# Side-chain changes in a minibinder against an IrrE N-terminal-like domain

The starting design is an 85-residue minibinder modelled against an IrrE N-terminal-like domain-containing protein from Megasphaera.

Target sequence, possibly one domain of the protein: MPMNVKQIATMTADKYHTHSPFDIADRRGVRIIYSPLKSVLGYYTRYKRIQCIILQEGLPYPLRRFVCAHELGHSICHADLNTQWLKVNTLVSTDRIEREASTFAVELLLPDQILLTYPDSSVEFMAKLSGIPLALMELKKFIQY

Starting binder sequence: SSEPLKALGQMVYEILLNLAKIFGVDDETRKAIEEYEKAGPDNLEAARKLIKASMELTKENGIEVSLSPESREKIKEGLKEFEKQ

Folding the sequences together gives this model.
């Protein structure tokens, strides 16, 4: 069955009573480390059975929060994957894994309750409000009844 | 020499340097890091050795990176270039 990332993000926020990826990471025992990265915004790693999110130091808070939520998505949605770093044969699989982590972040940071509070707001306004990069707003699954 | 492969090498270097700082790494990986630092980012042979060392180190460990939109295509091209002999 396909992974329901929206449901996972919703359940995660409910379990920890917060939408803060920093607080959720802390409660899950995932270390957050800031580093003078230049080539990447952040990454998630499980090394010697310890989980870490490494974030580029100096990121503006909205982007830093999104990147943290994205990496947290890897820790929650991809905990059981034995994924080799830089595996060429998995470019399609890598795109799916990245899309799932980005979807987790979008659904965590822009819960449906916020949409109900601002029902007539533009996508651009909602992206700015939530700290989500505008290009990734297409990942938000809006409720249809 | 290829800009995509150089970009990949720099990304790998930054990650491996952090892993070495935080957790320590084996002698082979530490040596590859030091050789890359000495040779500089334009030395493709040092970059290839570093990328190869990263694959061995992370065989049992996952690393998932968040790329800027500008870097994403270049890193994908670097991976393709790395796979060529």
């Amino acid at each position: 069955m396909p992974m329901n990332v929206k449901q996972i993000a919703t359940m995660t926020a409910d379990k920890y009573h917060t939408h803060s990826p920093f607080d959720i990471a802390d409660r899950r025992g995932v270390r957050i480390i800031y580093s003078p990265l230049k080539s990447v915004l952040g990454y998630y790693t499980r090394y010697k059975r310890i989980q870490c999110i490494i974030l580029q130091e100096g990121l503006p808070y909205p982007l830093r929060r999104f990147v943290c939520a994205h990496e947290l998505g890897h820790s929650i949605c991809h905990a059981d994957l034995n994924t080799q770093w830089l595996k060429v044969n998995t470019l399609v699989s890598t795109d799916r894994i990245e899309r799932e982590a980005s979807t987790f972040a979008v659904e965590l940071l822009l819960p449906d309750q916020i949409l109900l509070t601002y029902p007539d707001s533009s996508v651009e306004f909602m992206a700015k409000l939530s700290g989500i990069p505008l290009a990734l707003m297409e990942l938000k699954k809006f409720i249809q009844y | 020499s290829s800009e995509p492969l150089k970009a990949l090498g720099q990304m790998v270097y930054e990650i491996l340097l952090n892993l070495a700082k935080i957790f320590g790494v084996d002698d082979e990986t530490r040596k590859a890091i030091e050789e890359y630092e000495k040779a500089g980012p334009d030395n493709l042979e040092a970059a290839r050795k570093l990328i190869k060392a990263s694959m061995e180190l992370t065989k049992e460990n996952g690393i998932e990176v968040s790329l800027s939109p500008e870097s994403r295509e270049k890193i994908k091209e670097g991976l393709k270039e790395f796979e060529k002999q």

The binder's first helix lies across the target's Leu37 to Val40 loop and neighbouring strands. A short binder strand, Gly62 to Ser66, pairs with the backbone of target Gly42 to Arg46, while Arg72 and Lys76 in the binder's fourth helix form salt bridges with target Asp95.

All structures and effects on binding described here are computed predictions, not measurements. Each trial changes the parent, meaning the best binder so far.

## Met11 to Phe

Met11, in the binder's first helix, rests against target Ser39, Val40 and Trp85. Predicted affinity following the change to Phe turns out about the same, and the parent is retained. The ring keeps the contacts with Val40 and Trp85, suggesting that either hydrophobic side chain serves.

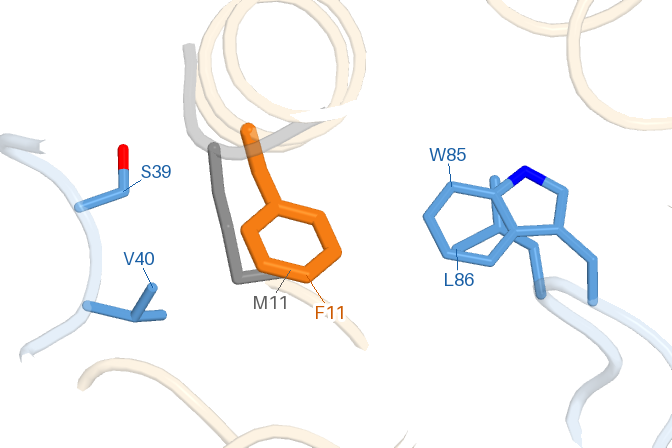
Binder Met11 (gray) to Phe (orange), with target Ser39, Val40, Trp85 and Leu86 in blue. Here and below, any dashes link polar atoms that lie close in one sampled model; a bond that most other predictions lack is treated as absent in the text.

## Ile63 to Glu

This trial looks at Glu in place of Ile63, a binder strand residue touching target Trp85. The predicted call is greatly reduced binding. The variant cannot be placed reliably, so its contacts are unknown, although burying a charge in a hydrophobic site is a plausible cost.

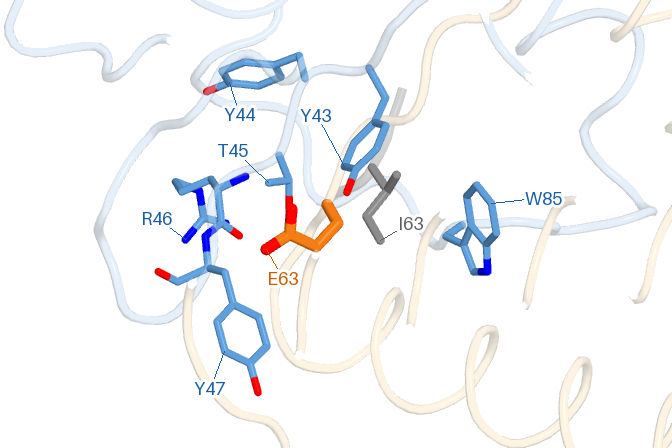
Ile63 to Glu, laid onto the parent's pose, near target Tyr43 to Tyr47 and Trp85.

## Thr58 to Ala and Glu64 to Tyr

Thr58, in the binder's third helix, only grazes target Trp85. Binder Glu64 pairs with the backbone of target Tyr44, touches His74 and lies near the similarly charged Glu98. The variant with Ala58 and Tyr64 is predicted to bind more tightly and becomes the parent.

Tyr64 preserves the pairing and nestles among target Tyr44, His74, His78, Trp85 and Ile97, whereas Ala58 hardly reaches the target. Better packing and relief of charge repulsion probably contribute, though neither change is tested alone.

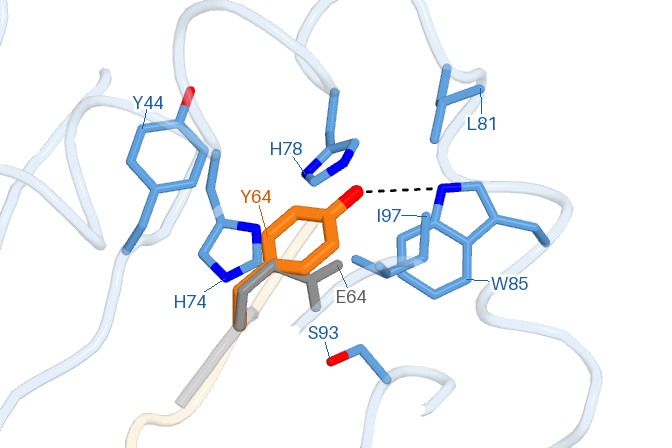
Glu64 to Tyr, among target Tyr44, His74, His78, Trp85 and Ile97.

## Gly62 to Phe

The binder is changed from Gly to Phe at strand position 62, whose backbone bonds to target Thr45 and Arg46. What follows for predicted binding is no net effect, so Gly stays. The bonds persist and the ring leans on Arg46, implying that there is room here but little reward for filling it.

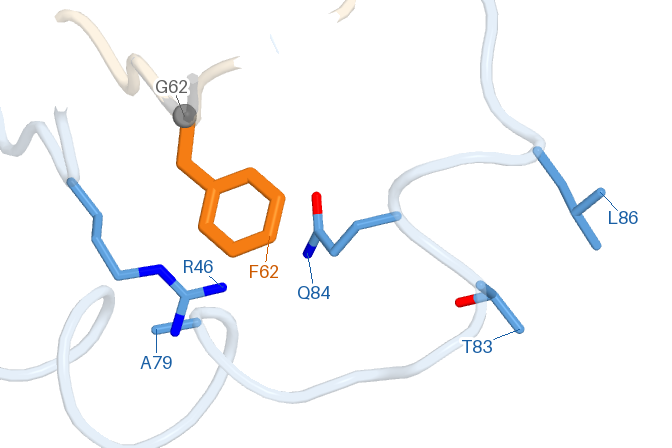
Gly62 to Phe, beside target Arg46, Thr83, Gln84 and Leu86.

## Phe23 to Tyr and Ile75 to Val

Binder Phe23 ends the first helix against target Tyr47, Ile50 and Cys52, and binder Ile75, in the fourth helix, meets target Val92. Computed affinity with Tyr23 and Val75 turns out lower, and both are discarded.

Tyr23 hydrogen-bonds to the backbone of target Ile50 and exchanges Cys52 for Thr45, while Val75 loses target Val92. Either a hydroxyl in a hydrophobic patch or the shorter valine could be responsible.

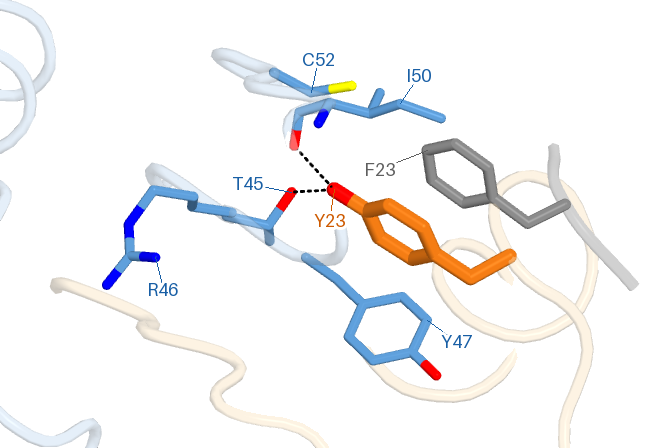
Phe23 to Tyr, with target Thr45, Tyr47, Ile50 and Cys52.

## Asn18 to Gln and Asn61 to Gly

This trial looks at Gln for binder Asn18, which hydrogen-bonds from the first helix to target Ser35 and Tyr43, and Gly for binder Asn61, a loop residue touching target Tyr47 and bonding to the Lys48 backbone. The predicted call is reduced binding, so the parent stands.

Gln18 keeps target Ser35 and reaches Ile54 but gives up the Tyr43 bond, and Gly61 loses its former partners. Either loss might explain the decline.

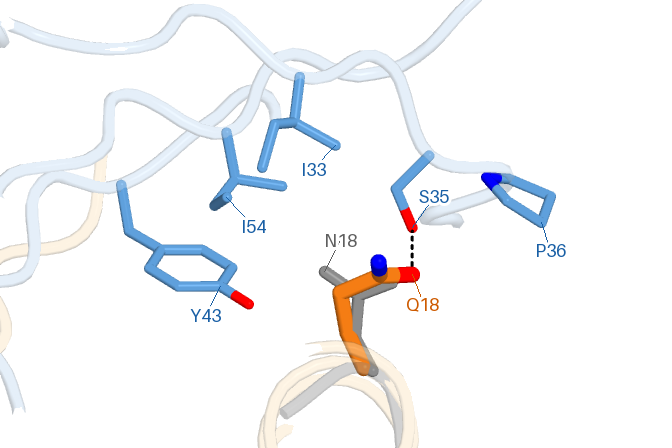
Asn18 to Gln, with target Ser35, Tyr43 and Ile54.

## Glu14 to Asp and Ile22 to Phe

In the parent's first helix, Glu14 lies against target Lys38 and Ile22 against target Ile33. The variant with Asp14 and Phe22 is expected to bind less tightly and is set aside. Asp14 bonds to the backbone of target Lys38 and Ser39, and Phe22 still meets target Ile33, so the contacts offer no clear explanation.

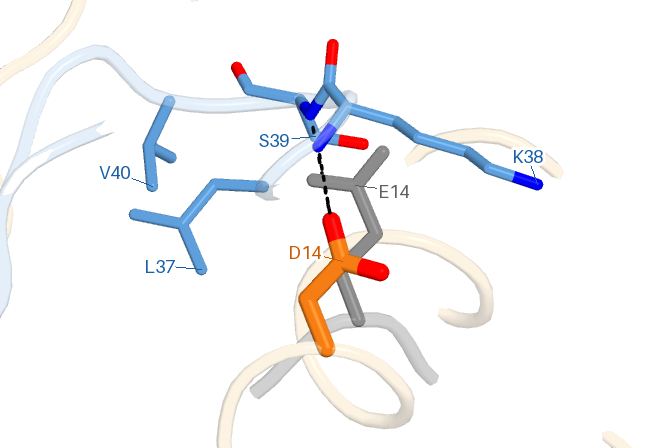
Glu14 to Asp, beside target Leu37, Lys38, Ser39 and Val40.

## Met55 to Lys and Ser66 to Thr

The binder takes Lys for Met55, which skims target Thr90 from the third helix, and Thr for Ser66, which pairs with target Leu41 and Gly42 and hydrogen-bonds to His70 and Glu71. What follows for predicted binding is enhancement, and both changes are carried forward.

Thr66 keeps those bonds and adds packing against target Leu41 and His70, while Lys55 has no lasting target contact. Threonine's extra methyl group and preference for strands offer a likely reason, but the pair is not separated.

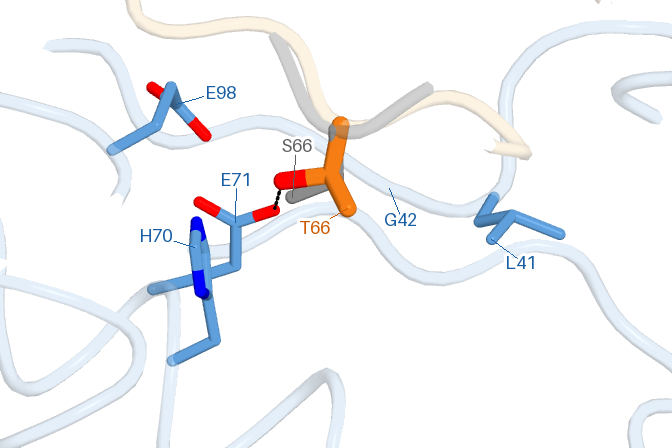
Ser66 to Thr, with target Leu41, Gly42, His70 and Glu71.

## Val12 to Ile and Lys76 to Arg

Binder Val12, in the first helix, brushes target Leu91, and binder Lys76 forms a salt bridge with target Asp95. Modelled affinity with Ile12 and Arg76 turns out lower, and neither is kept.

Arg76 maintains the bridge and Ile12 makes no stable contact. Nearby, binder Met11, Ile15 and Arg72 lose contacts, so the larger residues may disturb their neighbours.

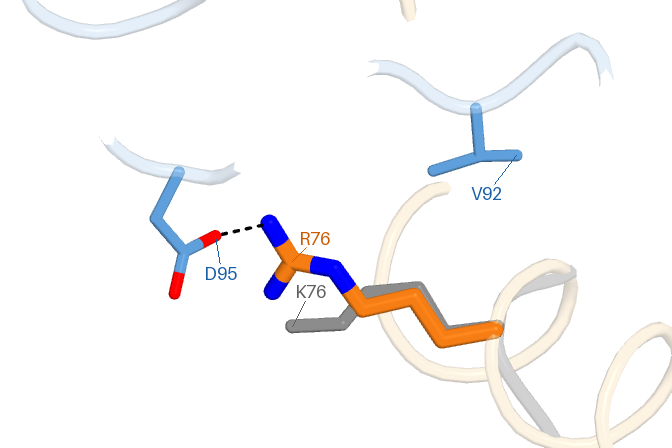
Lys76 to Arg, near target Val92 and Asp95.

## Asn18 to Val and Tyr64 to His

Here Val replaces binder Asn18, the partner of target Ser35 and Tyr43, and His replaces binder Tyr64, seated among target Tyr44, His74, His78, Trp85 and Ile97. The prediction is sharply reduced binding, leaving the parent in place.

The binder shifts, Val18 cannot form the side-chain hydrogen bonds, and His64 keeps its backbone pairing but packs only against target His74. Both losses plausibly matter.

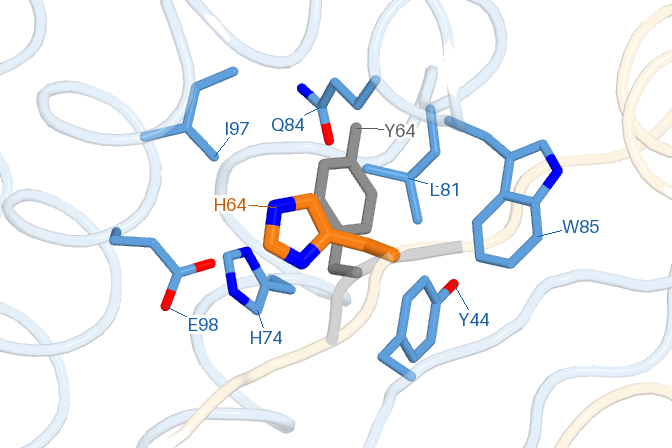
Tyr64 to His, among target Tyr44, His74, Trp85 and Ile97.

## Leu19 to Val

Leu19, in the binder's first helix, contacts target Tyr43. Taken alone, the change to Val is predicted to loosen binding, so Leu remains. Val19 touches target Tyr47 instead. Its shorter reach, and the poorer fit of a beta-branched residue in a helix, may account for the difference.

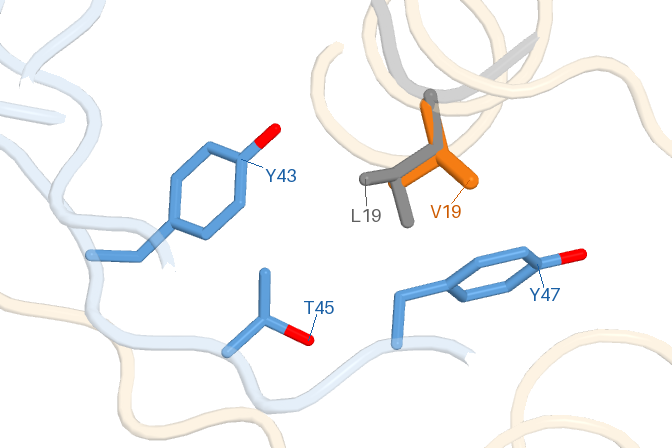
Leu19 to Val, with target Tyr43, Thr45 and Tyr47.

## Phe23 to His and Ala58 to Thr

The binder receives His for Phe23, which covers target Tyr47, Ile50 and Cys52, and regains Thr for Ala58, which lightly touches target Asn89 and Leu91. What follows for computed binding is severe impairment, and the pair is dropped.

His23 loses target Cys52, Thr58 makes only marginal contact, and binder Glu14 loses its bonds to target Ser39. As with Tyr, a more polar ring may suit this patch poorly, though Thr58 could share the cost.

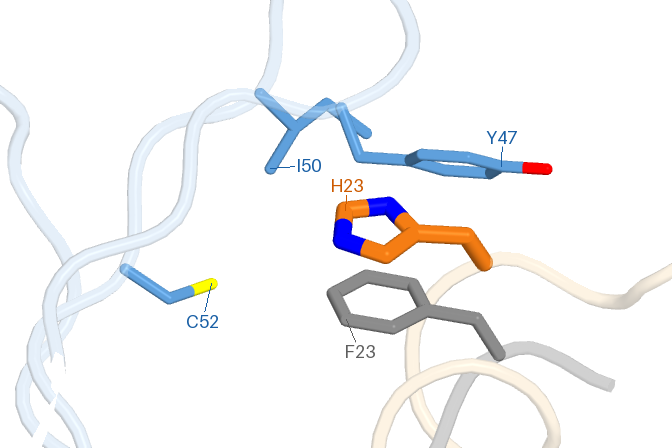
Phe23 to His, against target Tyr47, Ile50 and Cys52.

## Lys59 to Ile and Asn61 to Ser

Lys59, in the binder's third helix, touches target Asn89 and bonds to it through the main chain. Binder Asn61 engages target Arg46, Tyr47 and Lys48. Predicted affinity with Ile59 and Ser61 turns out far lower, so the parent stands.

Ile59 has no persistent contact, and Ser61 keeps target Arg46 and Tyr47 but loses the bond to the Lys48 backbone. Serine may be too short, although either change could dominate.

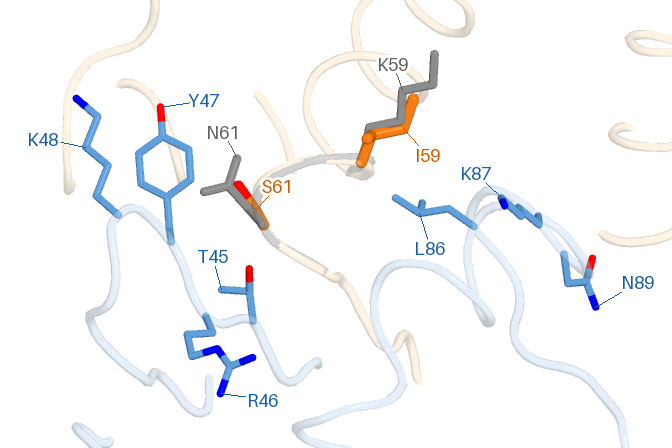
Asn61 to Ser and Lys59 to Ile, with target Arg46, Tyr47, Lys48 and Asn89.

## Glu14 to Arg and Leu67 to Glu

This trial looks at Arg for binder Glu14, now hydrogen-bonded to the backbone of target Lys38, Ser39 and Val40, and Glu for binder Leu67, a loop residue resting on target Val40. The predicted call is much weaker binding, and neither change is kept.

Arg14 loses those bonds and brings positive charge beside target Lys38, while Glu67 gives up the hydrophobic contact. Each appears mismatched to its surroundings.

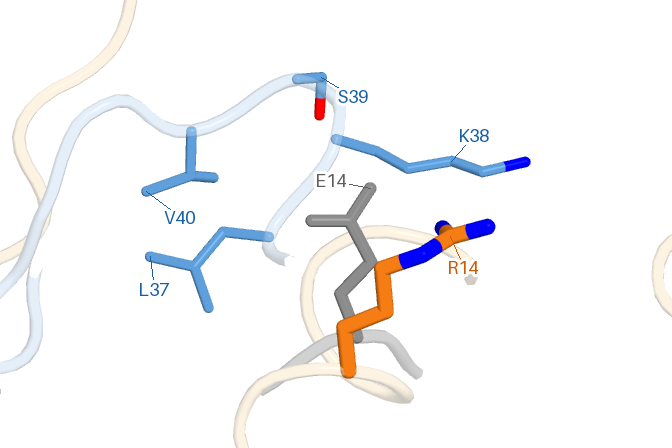
Glu14 to Arg, beside target Leu37, Lys38, Ser39 and Val40.

## Leu67 to Val

Binder Leu67 sits just beyond the strand, against target Val40. Taken alone, the Val variant is expected to bind more tightly, and it becomes the parent.

Val67 retains that contact. Binder Asn18 gains packing against target Leu37 and Tyr43, and binder Val65 against Tyr43, although binder Thr66 loses its packing with target His70. The smaller side chain may let its neighbours settle closer.

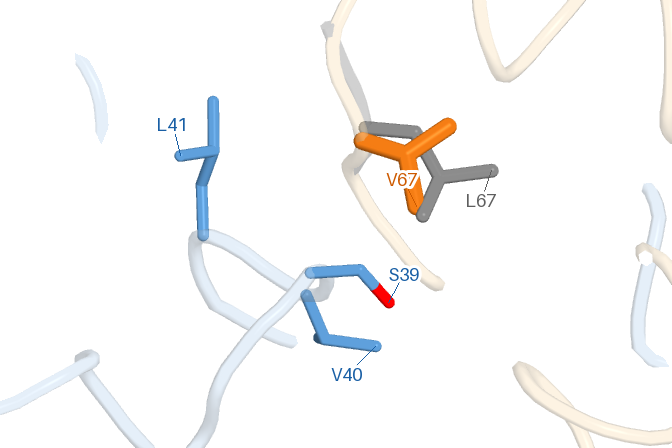
Leu67 to Val, with target Ser39, Val40 and Leu41.

## Lys76 to Glu

The binder is changed by placing Glu at Lys76, a salt-bridge partner of target Asp95. What follows for modelled binding is impairment, so Lys stays. Glu76 merely brushes target Val88, the binder moves, and its Glu14 loses bonds to target Serine 39. Replacing attraction to Asp95 with repulsion is the likely cause.

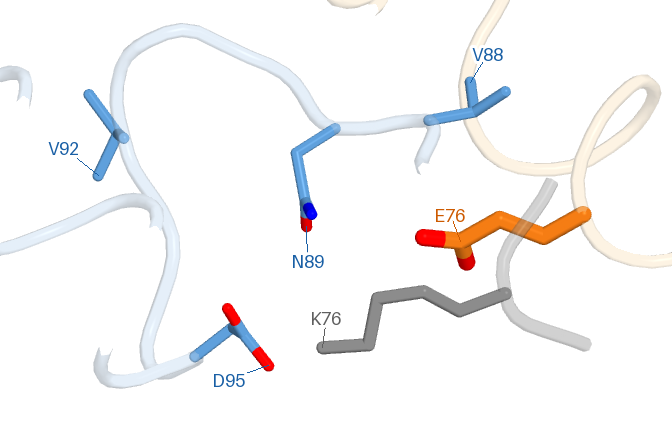
Lys76 to Glu, near target Val88, Val92 and Asp95.

## Asn61 to Tyr and Val67 to His

Binder Asn61 touches target Tyr47 and bonds to the Lys48 backbone, while binder Val67 meets target Val40. Computed affinity with Tyr61 and His67 turns out much lower, and the parent is retained.

Tyr61 keeps target Tyr47 but, like Gly and Ser, lacks the Lys48 bond. His67 leaves target Val40 and bonds to the Leu91 backbone. Weakened anchoring at either end of the strand may be responsible.

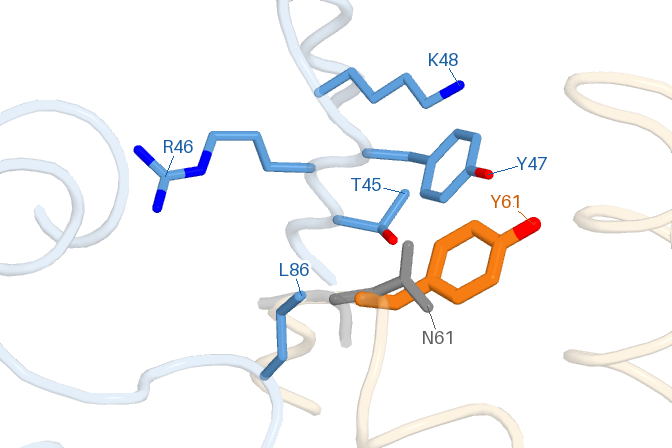
Asn61 to Tyr, with target Arg46, Tyr47 and Lys48.

## Ile15 to Leu and Val67 to Ile

Here Leu replaces Ile15, which contacts target Val40, Tyr43 and Leu91 from the binder's first helix, and Ile replaces binder Val67, also against Val40. The predicted call is greatly reduced binding, and both are discarded.

In an altered pose, Leu15 keeps only target Tyr43, while Ile67 holds target Val40 and reaches Val88 and Asn89. Binder Glu14 loses hydrogen bonds to the target loop. Shape, as well as hydrophobicity, seems to matter around Val40.

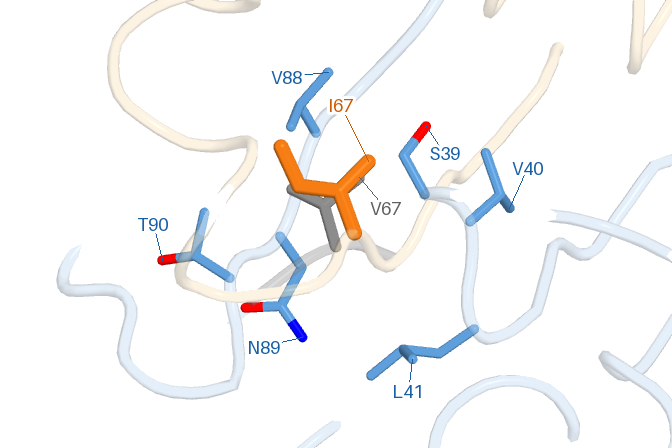
Val67 to Ile, with target Val40, Val88 and Asn89.

## Ile22 to Gly and Phe23 to Tyr

Binder Ile22 rests on target Ile33, and binder Phe23 on target Tyr47, Ile50 and Cys52. The variant with Gly22 and Tyr23 is predicted to bind far less tightly and is not adopted.

The binder is repositioned, with Gly22 scarcely reaching target Pro62 and Tyr23 against target Lys128. Glycine removes packing and tends to destabilise helices, which may combine with the more polar ring to release this end.

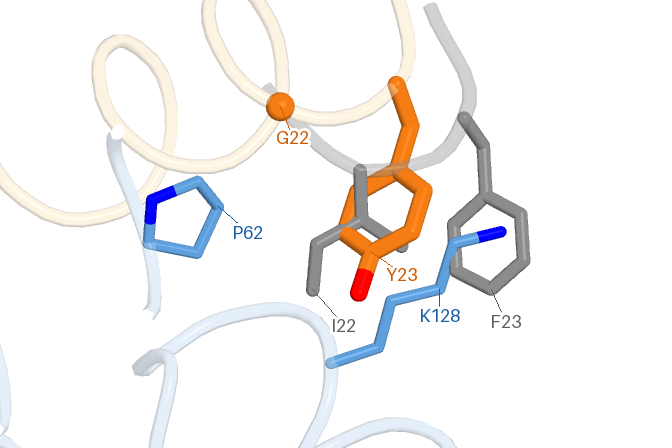
Phe23 to Tyr and Ile22 to Gly, with the parent laid onto the new pose, near target Pro62 and Lys128.

## What the target wants from a binder

The best design overall carries Met55 to Lys, Thr58 to Ala, Glu64 to Tyr, Ser66 to Thr and Leu67 to Val. It is predicted to bind far better than the starting design, with a confidently modelled interface.

Final binder sequence: SSEPLKALGQMVYEILLNLAKIFGVDDETRKAIEEYEKAGPDNLEAARKLIKASKELAKENGIYVTVSPESREKIKEGLKEFEKQ

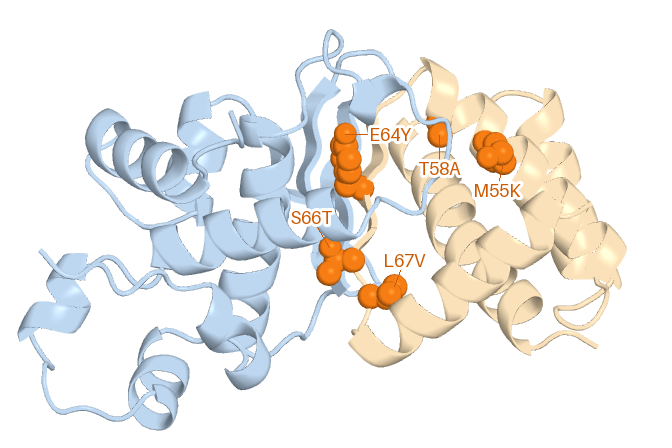
The final complex, with the target pale blue, the binder pale orange and the side chains that differ from the start as orange spheres.

The predictions favor a binder strand paired with target Leu41 to Arg46, carrying a large aromatic Tyr64 near target His74, His78 and Ile97, and a Thr66 that both packs and hydrogen-bonds. Each arrives with a companion change, so its individual benefit is inferred. Only the compact, hydrophobic Val67, against target Val40, is an isolated gain.

Along the binder's first helix, they favor Glu14 and Asn18 for hydrogen bonding, aliphatic Ile15, Leu19 and Ile22 for packing, and the nonpolar ring of Phe23. Elsewhere they favor binder Asn61 for reaching the target Lys48 backbone, and positive charge facing target Asp95. Several of these preferences also rest on paired changes. Binder positions 11 and 62 accept Phe without evident benefit.

Single changes argue against Glu at binder positions 63 and 76 and against shortening Leu19 to Val. With less certain attribution, the predictions also disfavor positive charge at 14, polar rings at 23, a smaller ring at 64, and charged or polar side chains at 67.